Editing an antibody Fv against a Paenibacillus DUF1871 family protein

The binder covers a surface of helices and adjoining loops on a DUF1871 family protein from Paenibacillus, where acidic side chains and lysines lie among aliphatic and aromatic ones. Every structure and binding effect described here is computed, not measured.

Target sequence: MNNDIVQMINEWNPIEIYPLLEDEYYSEIHKIHEKSKETNSIRELAKQIHSVFAQSFKKEFDKSIEDCQSIAEKIMNITK

Starting Fv: VH: QITLKESGPTLVKPTQTLTLTCTFSGFSLSTPVFILSWIRQPPGKALEWLASIDYDDDKYYNPSLKSRLTVTKDTSKNQVVLTMTNMDPVDTATYYCARMKKLTPAYWGQGTLVTVSS VL: DIQMTQSPSSLSTSVGDRVTITCRASQDIDDNLAWYQQKPGKAPKLLIYDAKYLRSGVASRFSGSGSGTDFTFTISSLQPEDVATYFCQQAEDVLPTFGQGTKLEIK

Here is the predicted structure of the unmutated complex.
Amino acid sequence: MNNDIVQMINEWNPIEIYPLLEDEYYSEIHKIHEKSKETNSIRELAKQIHSVFAQSFKKEFDKSIEDCQSIAEKIMNITK
Amino acid sequence: QITLKESGPTLVKPTQTLTLTCTFSGFSLSTPVFILSWIRQPPGKALEWLASIDYDDDKYYNPSLKSRLTVTKDTSKNQVVLTMTNMDPVDTATYYCARMKKLTPAYWGQGTLVTVSS
Amino acid sequence: DIQMTQSPSSLSTSVGDRVTITCRASQDIDDNLAWYQQKPGKAPKLLIYDAKYLRSGVASRFSGSGSGTDFTFTISSLQPEDVATYFCQQAEDVLPTFGQGTKLEIK
Repeated sequence: MNNDIVQMINEWNPIEIYPLLEDEYYSEIHKIHEKSKETNSIRELAKQIHSVFAQSFKKEFDKSIEDCQSIAEKIMNITK
Repeated sequence: QITLKESGPTLVKPTQTLTLTCTFSGFSLSTPVFILSWIRQPPGKALEWLASIDYDDDKYYNPSLKSRLTVTKDTSKNQVVLTMTNMDPVDTATYYCARMKKLTPAYWGQGTLVTVSS
Repeated sequence: DIQMTQSPSSLSTSVGDRVTITCRASQDIDDNLAWYQQKPGKAPKLLIYDAKYLRSGVASRFSGSGSGTDFTFTISSLQPEDVATYFCQQAEDVLPTFGQGTKLEIK
């Protein structure tokens, strides 16, 4: 598990879970990390982040693809 | 730290109504995405999901048992209550409450054995 | 509902051996499968989620693989404390369903 990605996603906390357990988003983080290896496009990674969270959390995930671009940029800076 | 504990009678006579309470800590059913489920296990048999209740007070029931089950919550007490009517000896099982992580029961109570016999 | 069929129903092997348990879903569940360990008189313990990811604090000798309908759970080198019953569970449908379990013993 990439600790820097865990820290970024947990700080983002897009579902606003309180208290947040360290492993709450591990499923999403694993999937996002795998997809980050498949693209160099920040826009494509932002779509994938959006898709992963929307699938996991359904109606509770209300962030847009644009909202996901900031996180996608941070992840790219660590993985590339 | 998440904990869950089941409480209620351990012996019930046929036709009686079973009422079980799950008392939990470390999370709240007022927090979005939190779901609590009741799951039972007859001795030596597979786990069987009974009912779930979420933070929005949406309730889900096993279709084969739906007419016999009611789940309610008291968020201020961190309690969820399961009621199961018309108990029969085949309902003898260990009853668990569990906090779901998505659709997976990830945190379990210790369970309580309920015996249904004359 | 989605039926989960486990194989074998019981298994007896030696400390240090590789253990393999399989689970088949009656329909495609992608990677939405979990594996549990249960010891007598205890609640199930979640070991693996999303078919292949170890839960925090679970020993690395446990692993899972598969997608779609066919899934495999492996213990790379059996330890005495691994004596238990192991279950799969589908997490695709809002109505969770469980495999019937595999009882693992040491010879």

Binder residues carry H: for the heavy chain or L: for the light chain, and unprefixed residues belong to the target. Numbering is sequential along each chain and follows no antibody scheme. Each step is compared with the reference, the best design so far.

1. The edits are H:K101L in CDR-H3 and L:N32K in CDR-L1. H:K101 forms a salt bridge with D23, hydrogen-bonds to its backbone and rests against E24, while L:N32 has no lasting contact. Swapped into the starting design, the pair boosts predicted binding and gives a new reference. H:L101 lies against D23 and E24, H:K102 gains contact with F57 and the E24 backbone, and H:Y107 meets L21. L:K32 sits near the like-charged K31. Better seating of CDR-H3 may explain the gain, but neither edit is tested alone.

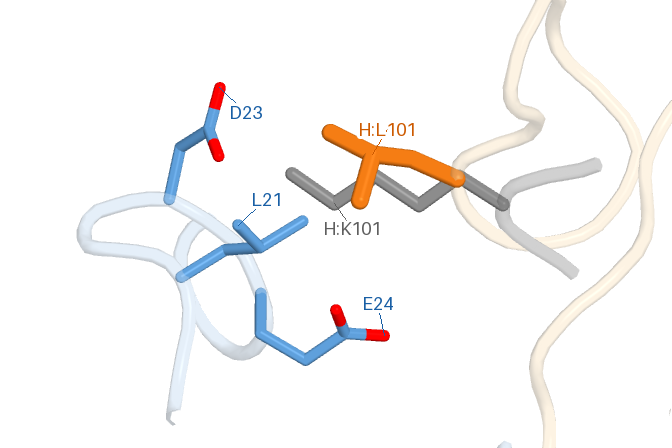
H:K101L beside L21, D23 and E24, with the old side chain gray, the new one orange and target residues blue. The close-ups each come from a single predicted structure, whose polar contacts are dashed; the text goes by what most predictions agree on, which may be fewer bonds.

2. H:Y55K replaces a CDR-H2 tyrosine hydrogen-bonded to E60, and H:L101F replaces the leucine against D23 and E24. With both engineered in, the target is expected to find the binder a looser partner, so the reference stays. H:K55 only grazes E60, H:F101 meets E24 and F57, and the binder shifts on the target. The lost tyrosine contact or the added bulk at H:101 could be responsible. An opposite charge near E60 does not by itself secure a salt bridge.

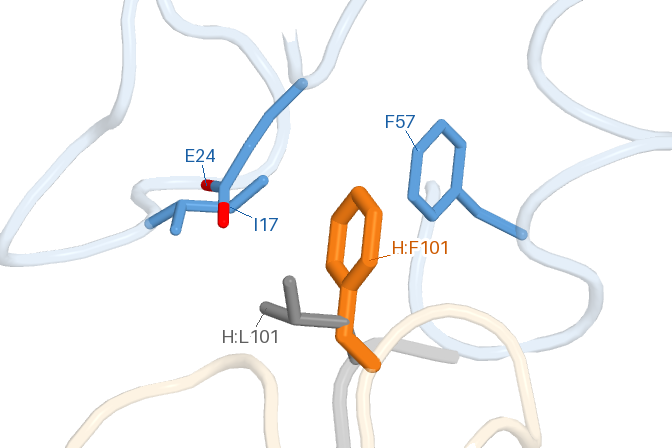
H:L101F with I17, E24 and F57, the old binder overlaid on the new pose.

3. H:F34I replaces a CDR-H1 ring that leans on I17. When it is applied, computed binding goes up, and the edit is kept. H:I34 makes no persistent contact, its neighbour H:V33 reaches I15, and H:D56 loses both its salt bridge to K59 and its unfavorable approach to E60. The benefit seems indirect, perhaps because a smaller side chain lets the loop settle more comfortably.

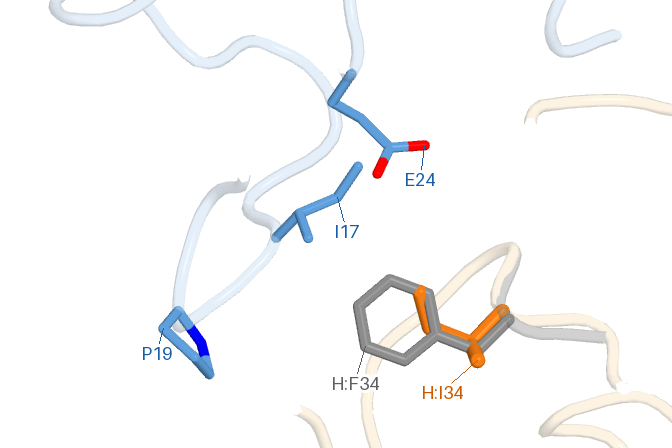
H:F34I with I17, P19 and E24.

4. H:V33A trims a CDR-H1 valine that touches I15, I17, F57 and E60. In its presence, modelled binding appears enhanced, and this becomes the reference. Alanine retains only F57, while H:D56 and H:D58 form salt bridges with K59. Less bulk here may let CDR-H2 approach that lysine, outweighing the hydrophobic contact given up.

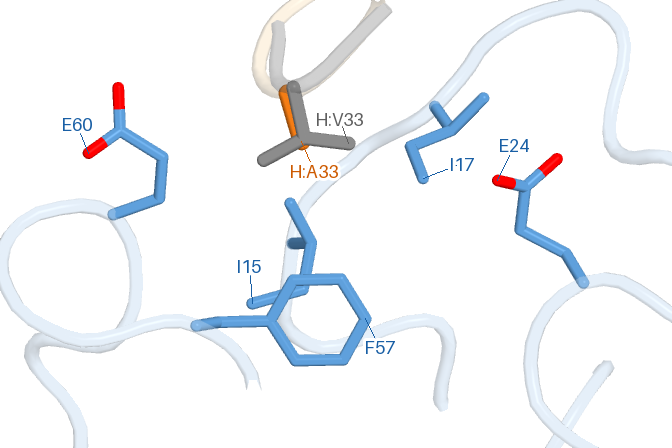
H:V33A among I15, I17, E24, F57 and E60.

5. H:L36V in CDR-H1 and L:P96L in CDR-L3 alter residues with no sustained target contact. This variant is predicted to bind better, and both edits carry forward. Neither new side chain engages the target. L:Y53 gains packing against K31, while the H:T31 hydrogen bond to the Y18 backbone and the H:D58 bridge to K59 disappear. These contacts do not explain the gain, which might come from packing within the Fv and could belong to either edit.

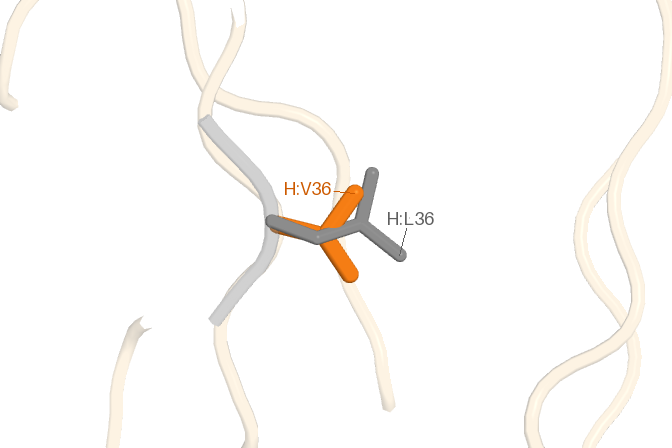
H:L36V, with no target residue near enough to draw.

6. H:G26T adds a side chain to a CDR-H1 glycine that brushes P19 and L21. With this modification, predicted affinity holds about steady, and the reference keeps glycine. Threonine only skims P19. The bonds lost in step 5 return, but H:D56 also nears the like-charged E60. This position seems peripheral enough to accept a small side chain.

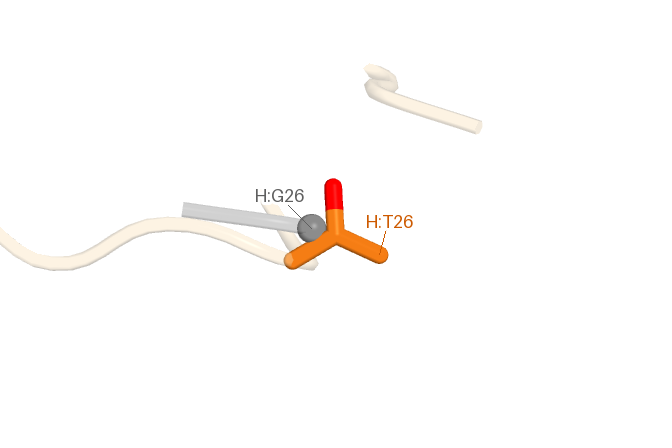
H:G26T, with no target residue within drawing range.

7. The edits are L:Y49F in the framework and L:Y53W in CDR-L2. L:Y49 lies along Y26, S27 and H30 and hydrogen-bonds to H30; L:Y53 covers H30, K31 and E34 and hydrogen-bonds to E34. Swapped into the reference, the pair impairs computed binding and is dropped. The new rings keep most of the packing but neither hydrogen bond, and L:D31 and L:D50 lose their salt bridges to K31. The tyrosine hydroxyls probably help organize this polar patch, though their separate contributions are unknown.

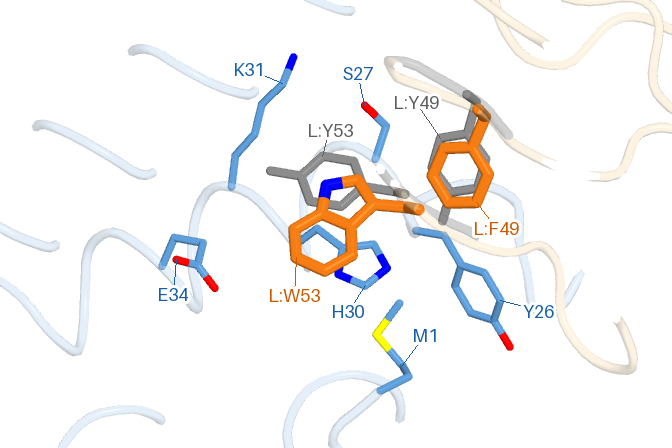
L:Y49F and L:Y53W with M1, Y26, S27, H30, K31 and E34.

8. L:D50E lengthens a CDR-L2 aspartate that hydrogen-bonds to S27 and pairs with K31. The target is predicted to find this binder a looser partner, so aspartate stays. Glutamate makes the same bonds, L:Y53 slips off K31, and H:D58 regains K59. The contacts give no clear cause. A longer, more flexible chain may simply cost more to hold in place.

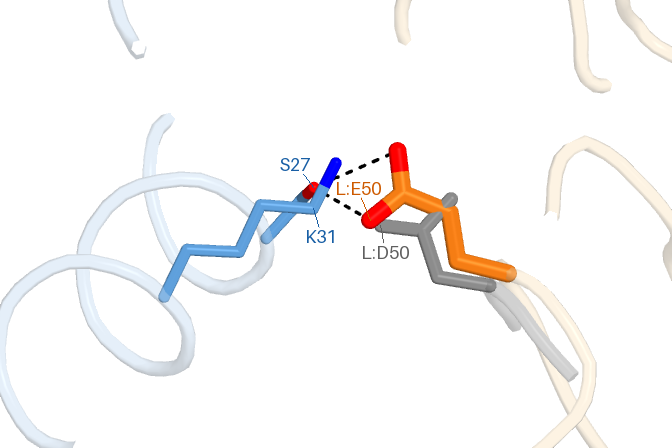
L:D50E with S27 and K31.

9. L:D31Y replaces a CDR-L1 aspartate that also forms a salt bridge with K31. When it is applied, predicted binding goes down sharply, and the reference stands. Tyrosine hydrogen-bonds to K31 and lies against it, while L:Y53 loses its contact with that lysine. A neutral ring appears to be a poor substitute for a negative charge here.

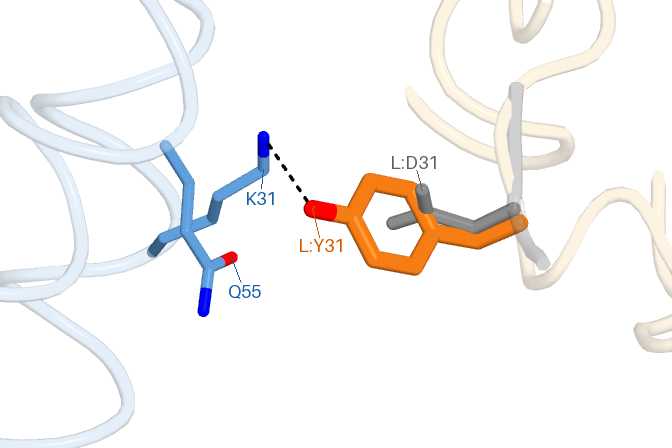
L:D31Y with K31 and Q55.

10. H:T31Y changes a CDR-H1 threonine resting on Y18, and H:R99H changes a CDR-H3 arginine that lies against L21 and pairs with E24. In their presence, modelled binding appears greatly diminished, and neither is kept. The tyrosine hardly reaches Y18, the histidine has no stable contact, and the binder moves, parting H:A33 from F57 and breaking the H:Y55 hydrogen bond to E60. Histidine is shorter than arginine and mostly neutral, so the lost E24 bridge is a plausible cause, but bulk at H:31 may contribute.

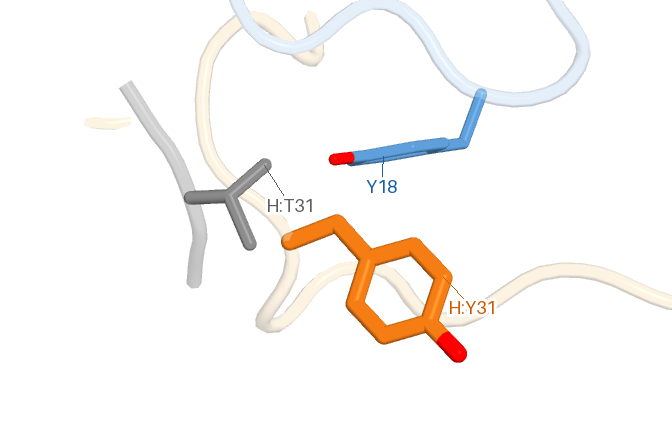
H:T31Y with Y18, the old binder overlaid on the new pose.

11. H:I34F and H:L101K restore starting residues. H:I34 lightly touches I17 and E24, and H:L101 sits against E24. This variant is computed to bind far worse, so the reference is retained. H:K101 forms a salt bridge and a backbone hydrogen bond with E24, while H:F34 finds no steady partner. The pose changes, pulling H:I2 from L21, H:T31 from Y18 and H:A33 from F57. In line with steps 1 and 3, the aliphatic pair seems to support a fit worth more than an added salt bridge, though the loss cannot be divided between the edits.

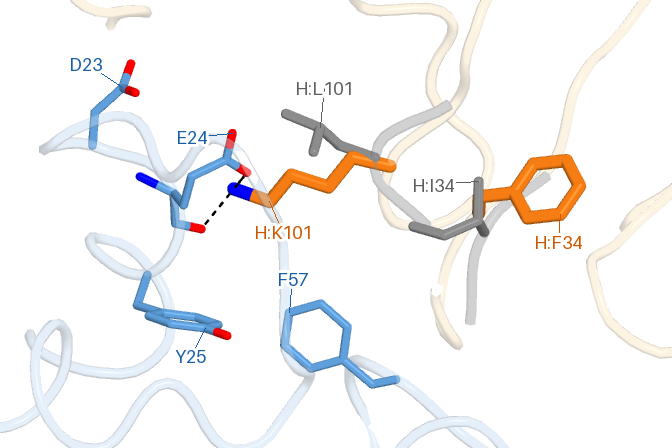
H:L101K and H:I34F with D23, E24, Y25 and F57, the old binder overlaid on the new pose.

12. H:K102P replaces a CDR-H3 lysine that pairs with E28, hydrogen-bonds to the E24 backbone and leans on F57. With this modification, predicted affinity falls, and lysine stays. Proline keeps only the F57 contact. Loss of the polar bonds is the likely cost, possibly along with proline's constraint on the backbone.

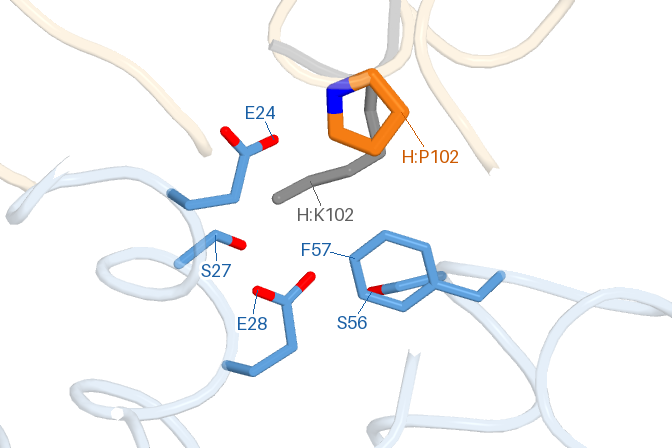
H:K102P with E24, S27, E28, S56 and F57.

13. H:F27W enlarges a CDR-H1 ring that just brushes P19. Swapped into the reference, it severely impairs predicted binding and is discarded. Tryptophan touches P19 no more firmly, H:T31 leaves Y18, L:Y53 leaves K31, and H:D56 approaches E60. Its own contact does not explain so large a loss; the bigger ring may distort the loop from within.

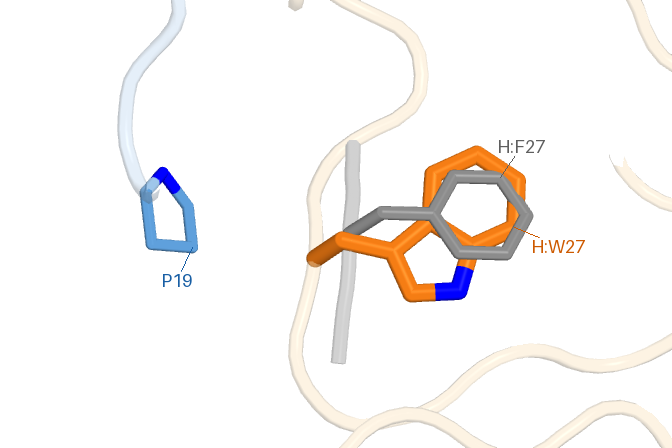
H:F27W with P19.

14. H:K102F puts a ring in place of the lysine that engages E24, E28 and F57. The target is expected to find this binder a much looser partner, and the reference is unchanged. Phenylalanine rests on S27 and keeps none of the lysine's contacts, while H:R99 comes away from L21. Taken with step 12, this suggests that the site needs a flexible chain with a positive tip, which nonpolar packing does not replace.

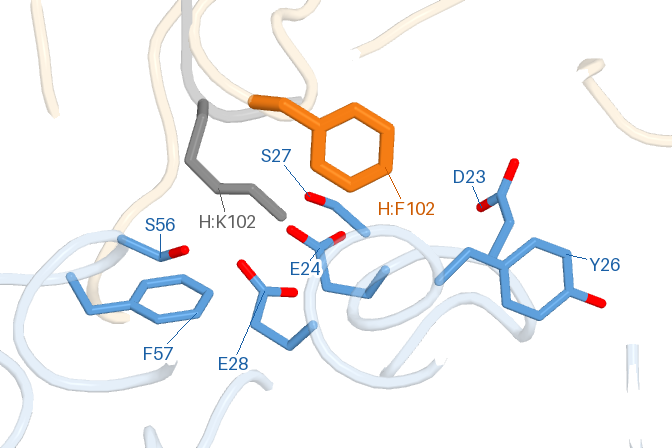
H:K102F with D23, E24, Y26, S27, E28, S56 and F57.

15. H:Y55H replaces the tyrosine that lies against E60 and hydrogen-bonds to it. When it is applied, computed binding stays roughly flat, and the reference keeps tyrosine. Histidine preserves the packing without the hydrogen bond, and H:D58 regains K59. A ring against E60, which the lysine of step 2 lacks, may matter more than that bond. L:Y53 leaves K31 here too, so that change alone is a weak explanation for earlier losses.

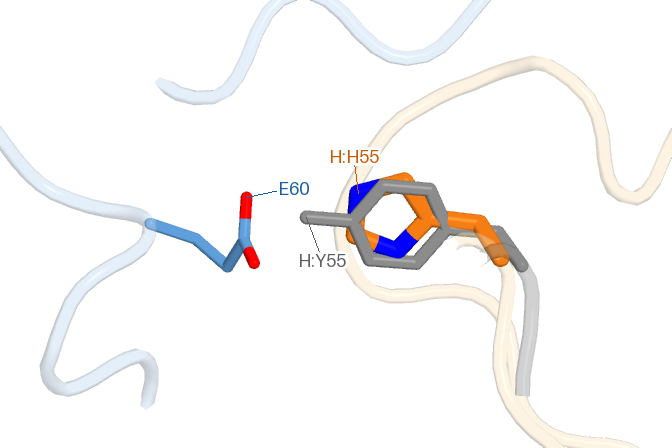
H:Y55H with E60.

The best design is the reference from step 5, predicted to bind far better than the start, with a confidently modelled interface. It carries H:V33A, H:F34I, H:L36V, H:K101L, L:N32K and L:P96L.

Final Fv: VH: QITLKESGPTLVKPTQTLTLTCTFSGFSLSTPAIIVSWIRQPPGKALEWLASIDYDDDKYYNPSLKSRLTVTKDTSKNQVVLTMTNMDPVDTATYYCARMLKLTPAYWGQGTLVTVSS VL: DIQMTQSPSSLSTSVGDRVTITCRASQDIDDKLAWYQQKPGKAPKLLIYDAKYLRSGVASRFSGSGSGTDFTFTISSLQPEDVATYFCQQAEDVLLTFGQGTKLEIK

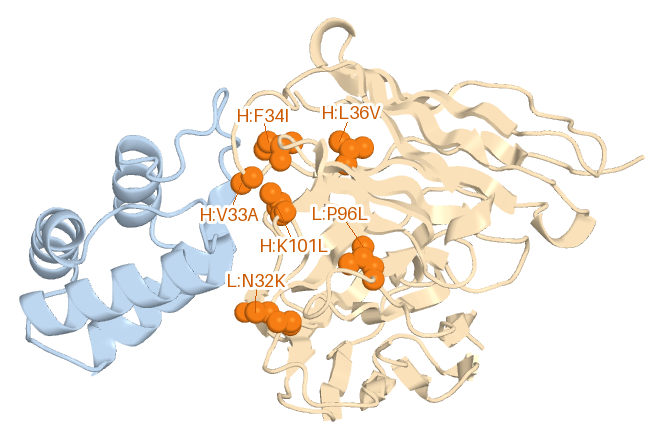
The whole final complex, with the target pale blue, the binder pale orange and side chains that differ from the start as orange spheres.

The predictions favor matching this target's charges with side chains of suitable length. On the heavy chain, that means lysine at H:102 for E28 and, on the evidence of a paired edit, arginine at H:99 for E24. On the light chain, it means aspartates at L:31 and L:50 for K31, beside tyrosines at L:49 and L:53 that hydrogen-bond to H30 and E34. Salt bridges from H:D56 to K59, L:K52 to E34 and L:R55 to D23 extend the pattern, although no step edits them.

Around I17, E24 and F57, the predictions favor modest nonpolar side chains: alanine at H:33, isoleucine at H:34 and, less certainly, leucine at H:101. Either tyrosine or histidine serves at H:55 against E60. They disfavor removing the charge at H:102 or L:31, lengthening L:D50, enlarging H:F27 and replacing L:Y49 and L:Y53 together with rings that lack hydroxyls.